An exposed, charged surface is hard to bind because every polar group an antibody covers gives up water and needs a replacement partner. This site, on a cytochrome c domain-containing protein from Pseudomonadota, adds a complication: a loop between helices carries an arginine right beside an aspartate, so a charge that attracts one may repel the other.

Target: MKRPPARAMLFVLAAGAALENAAAGDRELGEYLSTECVTCHRASGAAQGIPKITGWPEDQFIAVMNAYKDKQRDNPVMQTIAGRLEAGDIAALAAYFRTQK

Starting antibody Fv: VH: QVQLVQSGAEVKKPGASVKVSCKAFGYTFTDYSIHWVRQAPGQGLEWVGWIQLESGHTNYAQKFQGRVTMTRDTSISTAYMELSRLRSDDTAVYYCARINHYFFGGEFLAYWGQGTMVTVSS VL: DIQMTQSPSSVSASVGDRVTIACRASQSVFMFLNWYQQRPGKAPQLLIYATDDLQSGVPSRFSGSGSGTDFTLTINSLQPEDFATYYCQQDLGASRTFGGGTKLEIK

Predicted starting complex, target first:
């Protein structure tokens, strides 16, 4: 399945640091992918004991998702979800959720 | 009300095996993993491993790889831990425990069984 | 495995004292650090999860703090029922490793 097209306007290309822009560019993919997450992980926090994941530092988010992907954390629902995501998808989600409230 | 009830105390000789059971009440058994934690007399807590009860997937501490087997019988809501080739330093209380409802970013052990004393002596 | 080191291994204190217990991880566990209380002859009981969140029914004299590799459990105004051994535990990685424990003895 093709990823949605990046809607970055040409006006955003003025920044010089390519490495910093990689994380910012992934945010649009992260927003697209996040639709599966927010069904359970509501932005307002957990009403049914499901953790709020908005605002997490990127390294924390990536570490937790990789732990699920590698079956090191024992929630089978999250293992299944993380197992379907590639490393780039997890990084994109991390960039998106870091900025959410 | 969540409750974990373990089998009774066991006395074993070196080289034998022991199988401890943990029966769950008050929730849907397969929704949560069961963890096993042991404590030798006068010593601290030592994590042994977990079993995911629907799939049967296990994760064992390196120290116990090759000697521990965790299984379950979902029809009677019971998890098992079997430890083989017992040594005297396996003498410990063995606890089963379940995580809370995945709250607040953690998988912490909120519900504990009463413990099963396993004594390994000649 | 992530190693958890507790200090001190034991402490003696009086009723009403403030006691602190330290826990250090060999690598960052972010906020995934829990504290358990174990009274003599009893199973452990969850006290604090996610560094600083009190489990239901835990008195407010208990608090947790820290992040990354360095964590502290604090008991304000020590009570006789707080005589117990306290364990930290990380729940980030595969091996849910515990600290070695701190035995709190009341003078």

H: and L: mark the antibody's heavy and light chains, target residues have no prefix, and numbering runs sequentially along each chain. All structures and changes in binding here are computational predictions, with no measurement to confirm them.

In the starting model, H:Ser33, H:His35 and H:Trp50 surround Asp74, H:Glu107 pairs with Arg73, and L:Phe30 and L:Phe32 rest on the helix around Gln60. Each round mutates the template, meaning the best design so far.

## Round 1: L:G93R

L:G93R, in CDR-L3, is favored by the calculation and enters the template. Glycine only grazes Gln72, whereas arginine lies against Ala67 and Gln72 and forms a salt bridge with Asp70. Neighboring L:Ala94 also gains a backbone hydrogen bond with Gln72. This round alone cannot separate the value of the charge from that of the added packing.

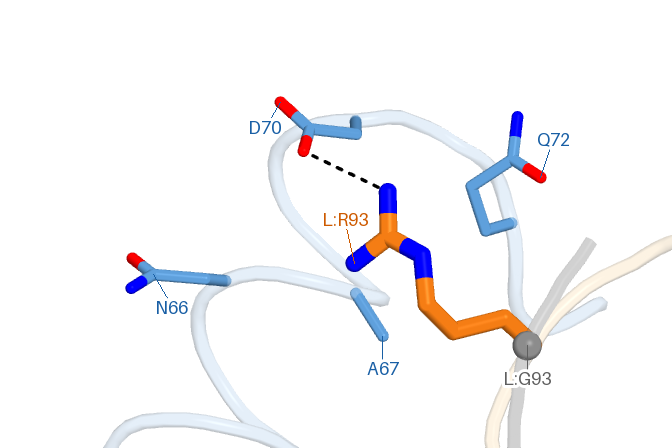
L:G93R beside Asn66, Ala67, Asp70 and Gln72, with the old side chain gray, the new one orange and target residues blue. Dashes in these pictures mark polar contacts in a single prediction; the discussion ignores those that don't recur across predictions.

## Round 2: H:S33K, H:G105W, L:F30G

Together, H:S33K, H:G105W and L:F30G are strongly disfavored, so the template stays. The variant cannot be placed reliably on the target, leaving only the old contacts as evidence. Lysine replaces a compact hydrogen-bond partner of Asp74, tryptophan adds bulk near Pro51 and Arg73, and glycine removes the ring covering Asp59, Gln60 and Ala63. Any of these could be responsible.

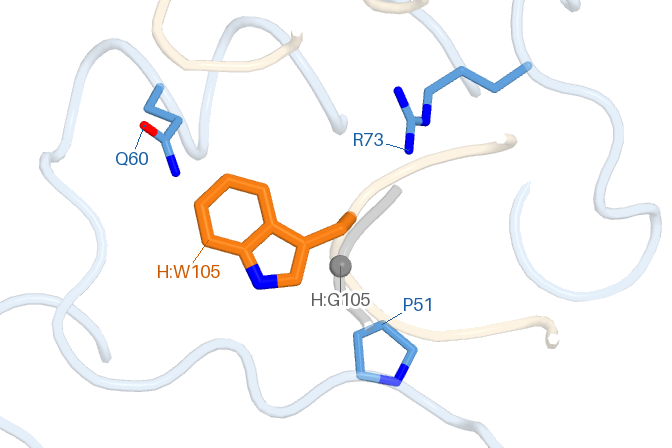
H:G105W overlaid on the template's pose, with Pro51, Gln60 and Arg73.

## Round 3: H:Y102E, L:D91L, L:R93S

The variant with H:Y102E, L:D91L and L:R93S is far inferior by the score and is dropped. Again the model offers no trustworthy complex. The mutations remove a ring lying on Asn75, make a position beside Arg73 hydrophobic, and shorten the side chain reaching Asp70 and Gln72. Their separate costs are unknown.

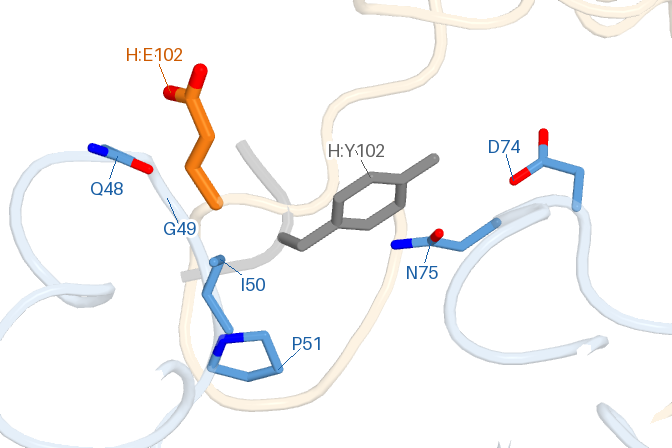
H:Y102E overlaid on the template's pose, near Gly49, Pro51, Asp74 and Asn75.

## Round 4: H:N59Y

H:N59Y, in CDR-H2, leaves the score essentially unchanged and is not adopted. Asparagine hydrogen-bonds to the Lys71 backbone, while tyrosine leans on Lys71 and Gln72 and hydrogen-bonds to Gln72. This looks like an even trade.

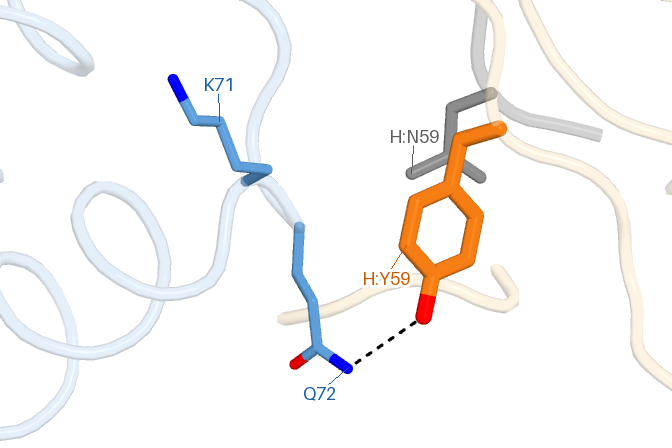
H:N59Y next to Lys71 and Gln72.

## Round 5: H:F104D, H:E107Q, L:M31I

The calculation favors the combination of H:F104D, H:E107Q and L:M31I, and all three carry forward. In CDR-H3, H:Glu107 pairs with Arg73 but sits close to negatively charged Asp74. Glutamine drops that charge while keeping the packing on Arg73 and the bond to the Asp74 backbone. H:Asp104, replacing a phenylalanine with no consistent contact, takes over the salt bridge and touches Trp56.

Moving the acid plausibly keeps the attraction and relieves the repulsion, though no mutation is isolated. L:Ile31 only brushes Gln60, as methionine does, and H:Gln52 and L:Arg96 lose bonds to the target backbone.

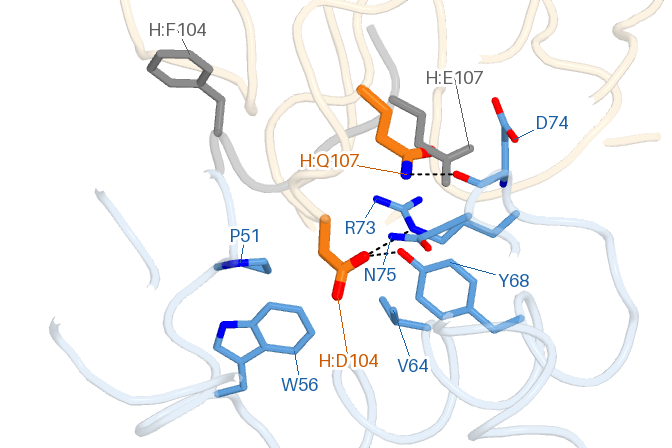
H:F104D and H:E107Q near Trp56, Arg73 and Asp74, with the old binder overlaid on the new pose.

## Round 6: H:S33D

H:S33D, in CDR-H1, is disfavored by the calculation, so serine stays. Its hydroxyl hydrogen-bonds to Asp74, whereas aspartate puts one carboxylate against another. Repulsion and the lost bond probably outweigh the contacts gained elsewhere with Gln72, Tyr68 and Trp56.

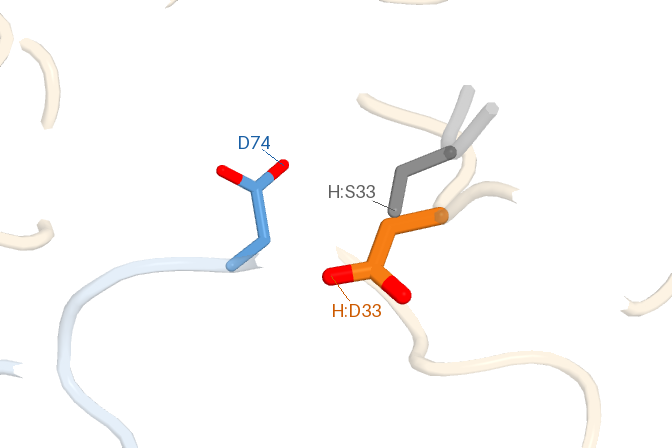
H:S33D beside Asp74.

## Round 7: H:D104V, H:G105E, L:D91W

Combining H:D104V, H:G105E and L:D91W gives a far inferior score, and the template holds. H:Glu105 inherits the Arg73 salt bridge and bonds to Tyr68, while H:Val104 meets Gly49 and Asn75. L:Trp91 presses against Arg73 without the old backbone hydrogen bond. The antibody also shifts, losing contacts with Lys71, Asp74 and Pro76. A replacement salt bridge apparently cannot make up for disturbing the fit around the loop.

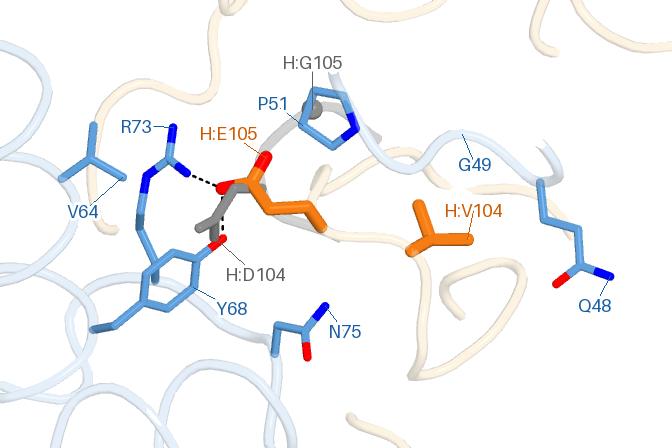
H:D104V and H:G105E near Gly49, Tyr68, Arg73 and Asn75, with the old binder overlaid on the new pose.

## Round 8: H:F103G, H:Q107E, L:R93P

H:F103G, H:Q107E and L:R93P are heavily disfavored as a set and are discarded. Glycine gives up the ring's packing on Gly49 and Pro51. Proline contacts Ala63, Val64 and Ala67 but abandons Asp70 and Gln72. Glutamate regains its Arg73 salt bridge without rescuing the variant. Glycine and proline also alter loop flexibility, which may add to the cost.

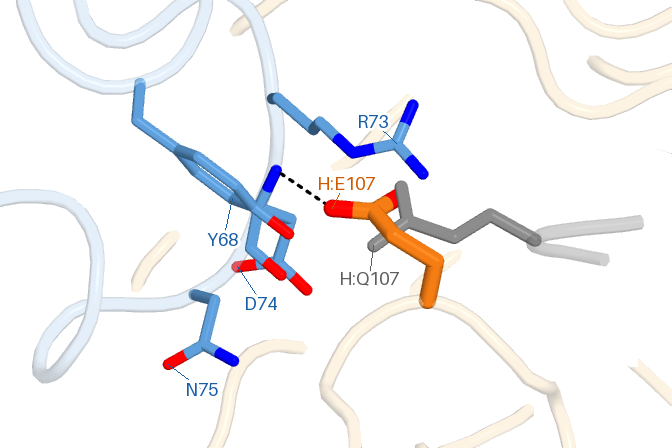
H:Q107E with Tyr68, Arg73, Asp74 and Asn75.

## Round 9: H:H101Y, H:Y102G, L:R96Y

With H:H101Y, H:Y102G and L:R96Y, the design is far superior by the score and becomes the template. The outgoing histidine and arginine hardly reach the target, while both new tyrosines hydrogen-bond to the Asp74 backbone.

H:Gly102 surrenders packing on Asp74 and Asn75, and H:Asp104 leaves Trp56. In exchange, H:Phe103 gains packing and a backbone-to-backbone bond with Lys52, and the H:Gly105 backbone bonds to Arg73. Glycine may let CDR-H3 settle into this arrangement, but the credit belongs to the set.

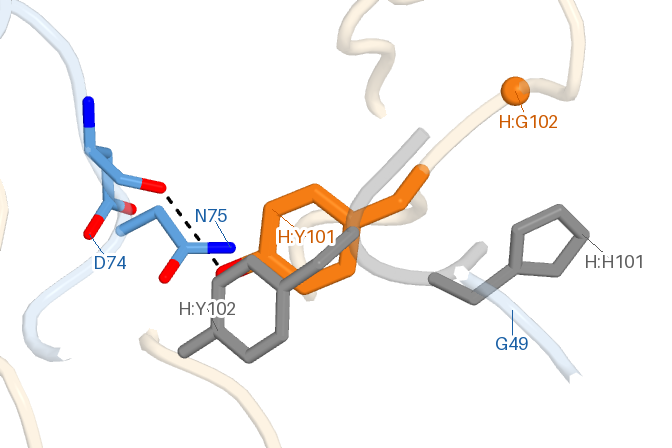
H:H101Y and H:Y102G near Gly49, Asp74 and Asn75, with the old binder overlaid on the new pose.

## Round 10: H:W50H, H:Q52M, H:Y101H

The calculation disfavors H:W50H, H:Q52M and H:Y101H together, and none is kept. Tryptophan spans Gln72, Arg73 and Asp74, while the smaller histidine scarcely reaches Gln72. Methionine touches Asp74 but cannot reproduce glutamine's hydrogen bonds to it and Gln79. Both tyrosine bonds to the Asp74 backbone disappear, as does the template's salt bridge between L:Asp91 and Arg73. The loop seems less well covered and less well paired.

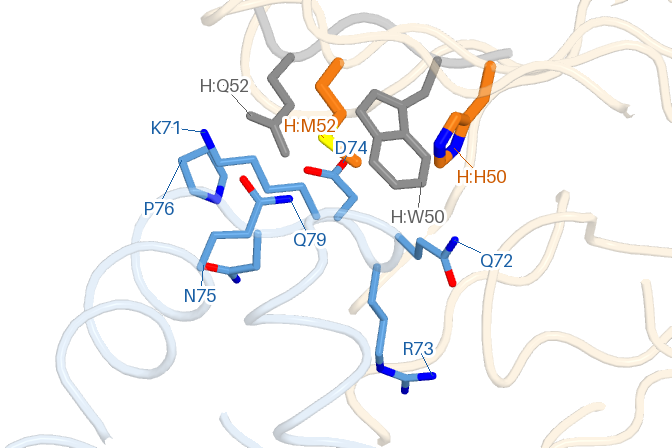
H:W50H and H:Q52M with Gln72, Arg73, Asp74, Pro76 and Gln79.

## Round 11: L:R93Q

L:R93Q scores about level with the template, which keeps its arginine. Glutamine still lies against Gln72 but loses Ala67 and the Asp70 salt bridge. The gain in round 1 therefore probably owes more to contact around Gln72 than to charge. Exposed salt bridges often add little, since water already solvates both partners.

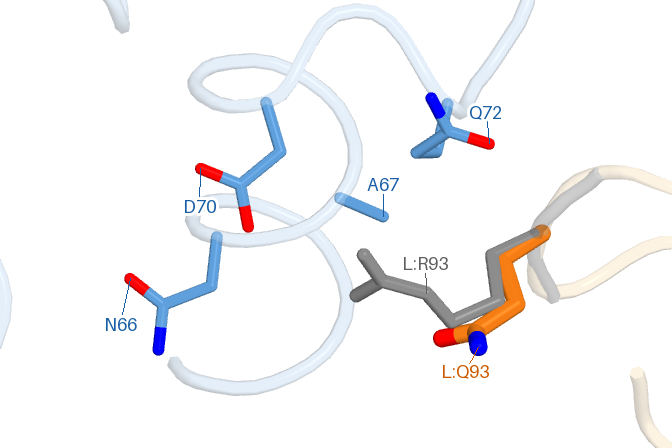
L:R93Q beside Asn66, Ala67, Asp70 and Gln72.

## Round 12: H:Q52T, H:F103L, L:R93L

The trio of H:Q52T, H:F103L and L:R93L is inferior by the score and is set aside. H:Leu103 keeps the backbone bond to Lys52 while packing instead on Ala46 and Gly49, and L:Leu93 keeps Ala67 and Gln72 without the salt bridge. The shorter H:Thr52 retains Pro76 but loses the hydrogen bonds to Asp74 and Gln79, and H:Tyr101 loses its bond too. These missing hydrogen bonds are a plausible cause.

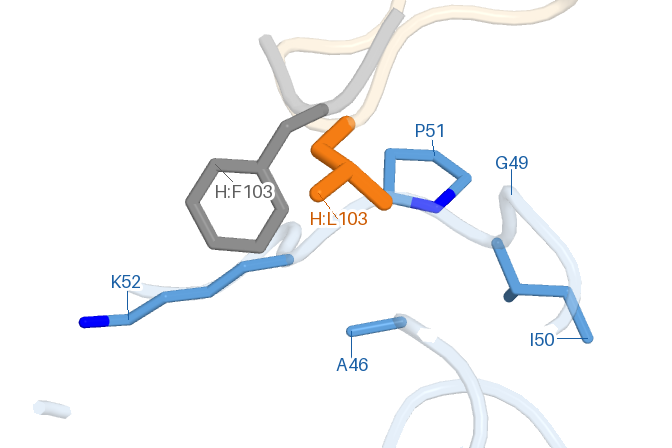
H:F103L with Ala46, Gly49, Ile50, Pro51 and Lys52.

## Round 13: H:Q107E, L:R93G, L:Y96R

H:Q107E, L:R93G and L:Y96R, all returns to starting residues, are strongly disfavored and not retained. H:Glu107 bridges to Arg73 and L:Arg96 to Asp74, but neither position keeps its bond to the Asp74 backbone. The glutamate again brings like charge near Asp74, while L:Gly93 and H:Trp50 lose packing on Gln72. New salt bridges appear to be poor compensation for that close fit.

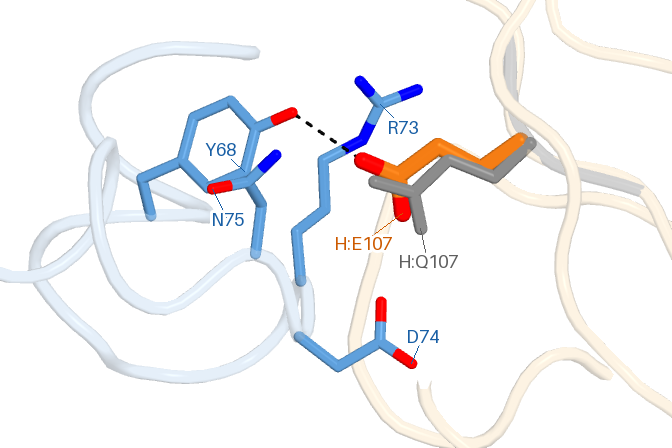
H:Q107E among Tyr68, Arg73, Asp74 and Asn75.

## Round 14: H:G106I

By the score, H:G106I is inferior, so glycine remains. Either residue only skims Arg73, so direct contacts do not explain the result. Elsewhere, H:Phe103 loses its hold on Lys52, and H:Tyr101 switches from the backbone of Asp74 to its side chain. A bulky, branched residue may be reshaping CDR-H3.

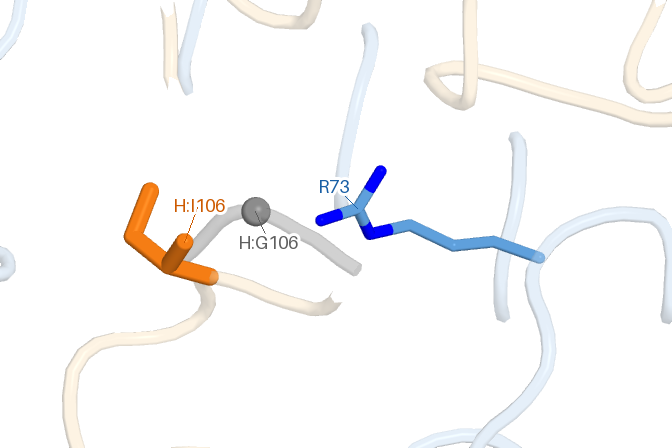
H:G106I near Arg73, with the old binder overlaid on the new pose.

## Round 15: H:Q52T, H:G106S, L:R93L

Jointly, H:Q52T, H:G106S and L:R93L are disfavored by the calculation, leaving the template unchanged. Serine makes as little contact as glycine. As in round 12, the hydrogen bonds from H:Gln52 and H:Tyr101 vanish, along with the Asp70 bridge and L:Leu92's contact with Ala63. Since round 11 suggests that bridge is dispensable, H:Q52T is the leading suspect, although it is not tested alone.

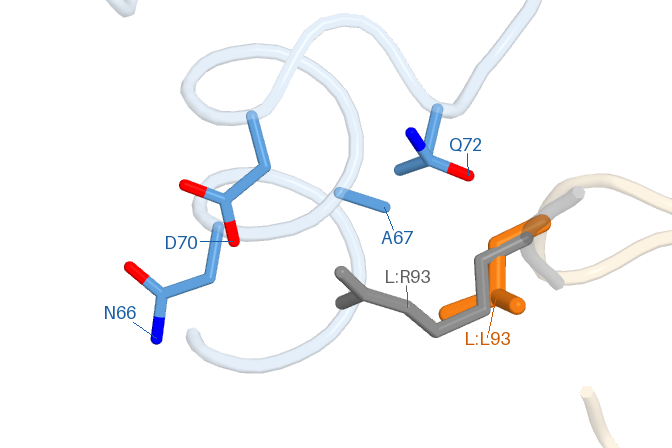
L:R93L beside Asn66, Ala67, Asp70 and Gln72.

## Round 16: H:Y101D

H:Y101D gives an inferior score, and tyrosine is kept. The short aspartate loses the bond to the Asp74 backbone and merely grazes Gly49. The H:Phe103 contacts with Lys52 and the L:Asp91 salt bridge also go, despite new bonds to the Gly49 and Gln72 backbones. This single mutation supports a role for the tyrosine itself, probably through its reach and its effect on loop shape.

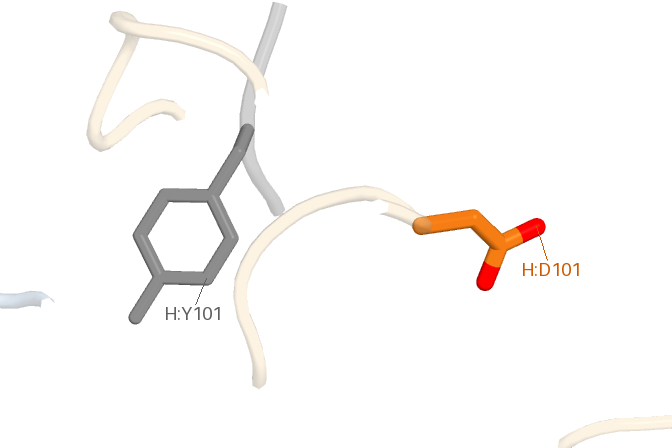
H:Y101D with the old binder overlaid on the new pose and no target residue close enough to draw.

## What this target wants

The best design is the round 9 template, far superior to the start by the score. It carries H:H101Y, H:Y102G, H:F104D, H:E107Q, L:M31I, L:G93R and L:R96Y, and its interface is predicted with confidence.

Final design: VH: QVQLVQSGAEVKKPGASVKVSCKAFGYTFTDYSIHWVRQAPGQGLEWVGWIQLESGHTNYAQKFQGRVTMTRDTSISTAYMELSRLRSDDTAVYYCARINYGFDGGQFLAYWGQGTMVTVSS VL: DIQMTQSPSSVSASVGDRVTIACRASQSVFIFLNWYQQRPGKAPQLLIYATDDLQSGVPSRFSGSGSGTDFTLTINSLQPEDFATYYCQQDLRASYTFGGGTKLEIK

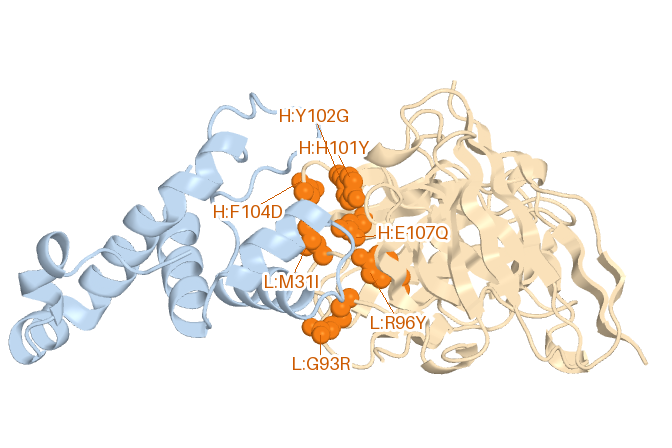
The final complex, with the target pale blue, the binder pale orange and side chains that differ from the start as orange spheres.

The predictions favor surrounding Asp74 with neutral hydrogen-bond partners: H:Ser33, H:His35 and H:Gln52 for its side chain, and H:Tyr101, H:Gln107 and L:Tyr96 for its backbone. Arg73 takes a salt bridge from L:Asp91 and hydrogen bonds from the CDR-H3 and CDR-L3 backbones.

Around this polar center, the favored models keep broad aromatic cover, with H:Trp50 on the loop, H:Phe103 on Lys52, and L:Phe30 and L:Phe32 on the helix. Position L:93 benefits from a side chain reaching Gln72, with arginine and glutamine about equal. Glycine is preferred over isoleucine at H:106 and may also help at H:102.

The calculations argue against acids close to Asp74, against shortening the side chains that reach it, and against trading backbone hydrogen bonds for extra salt bridges.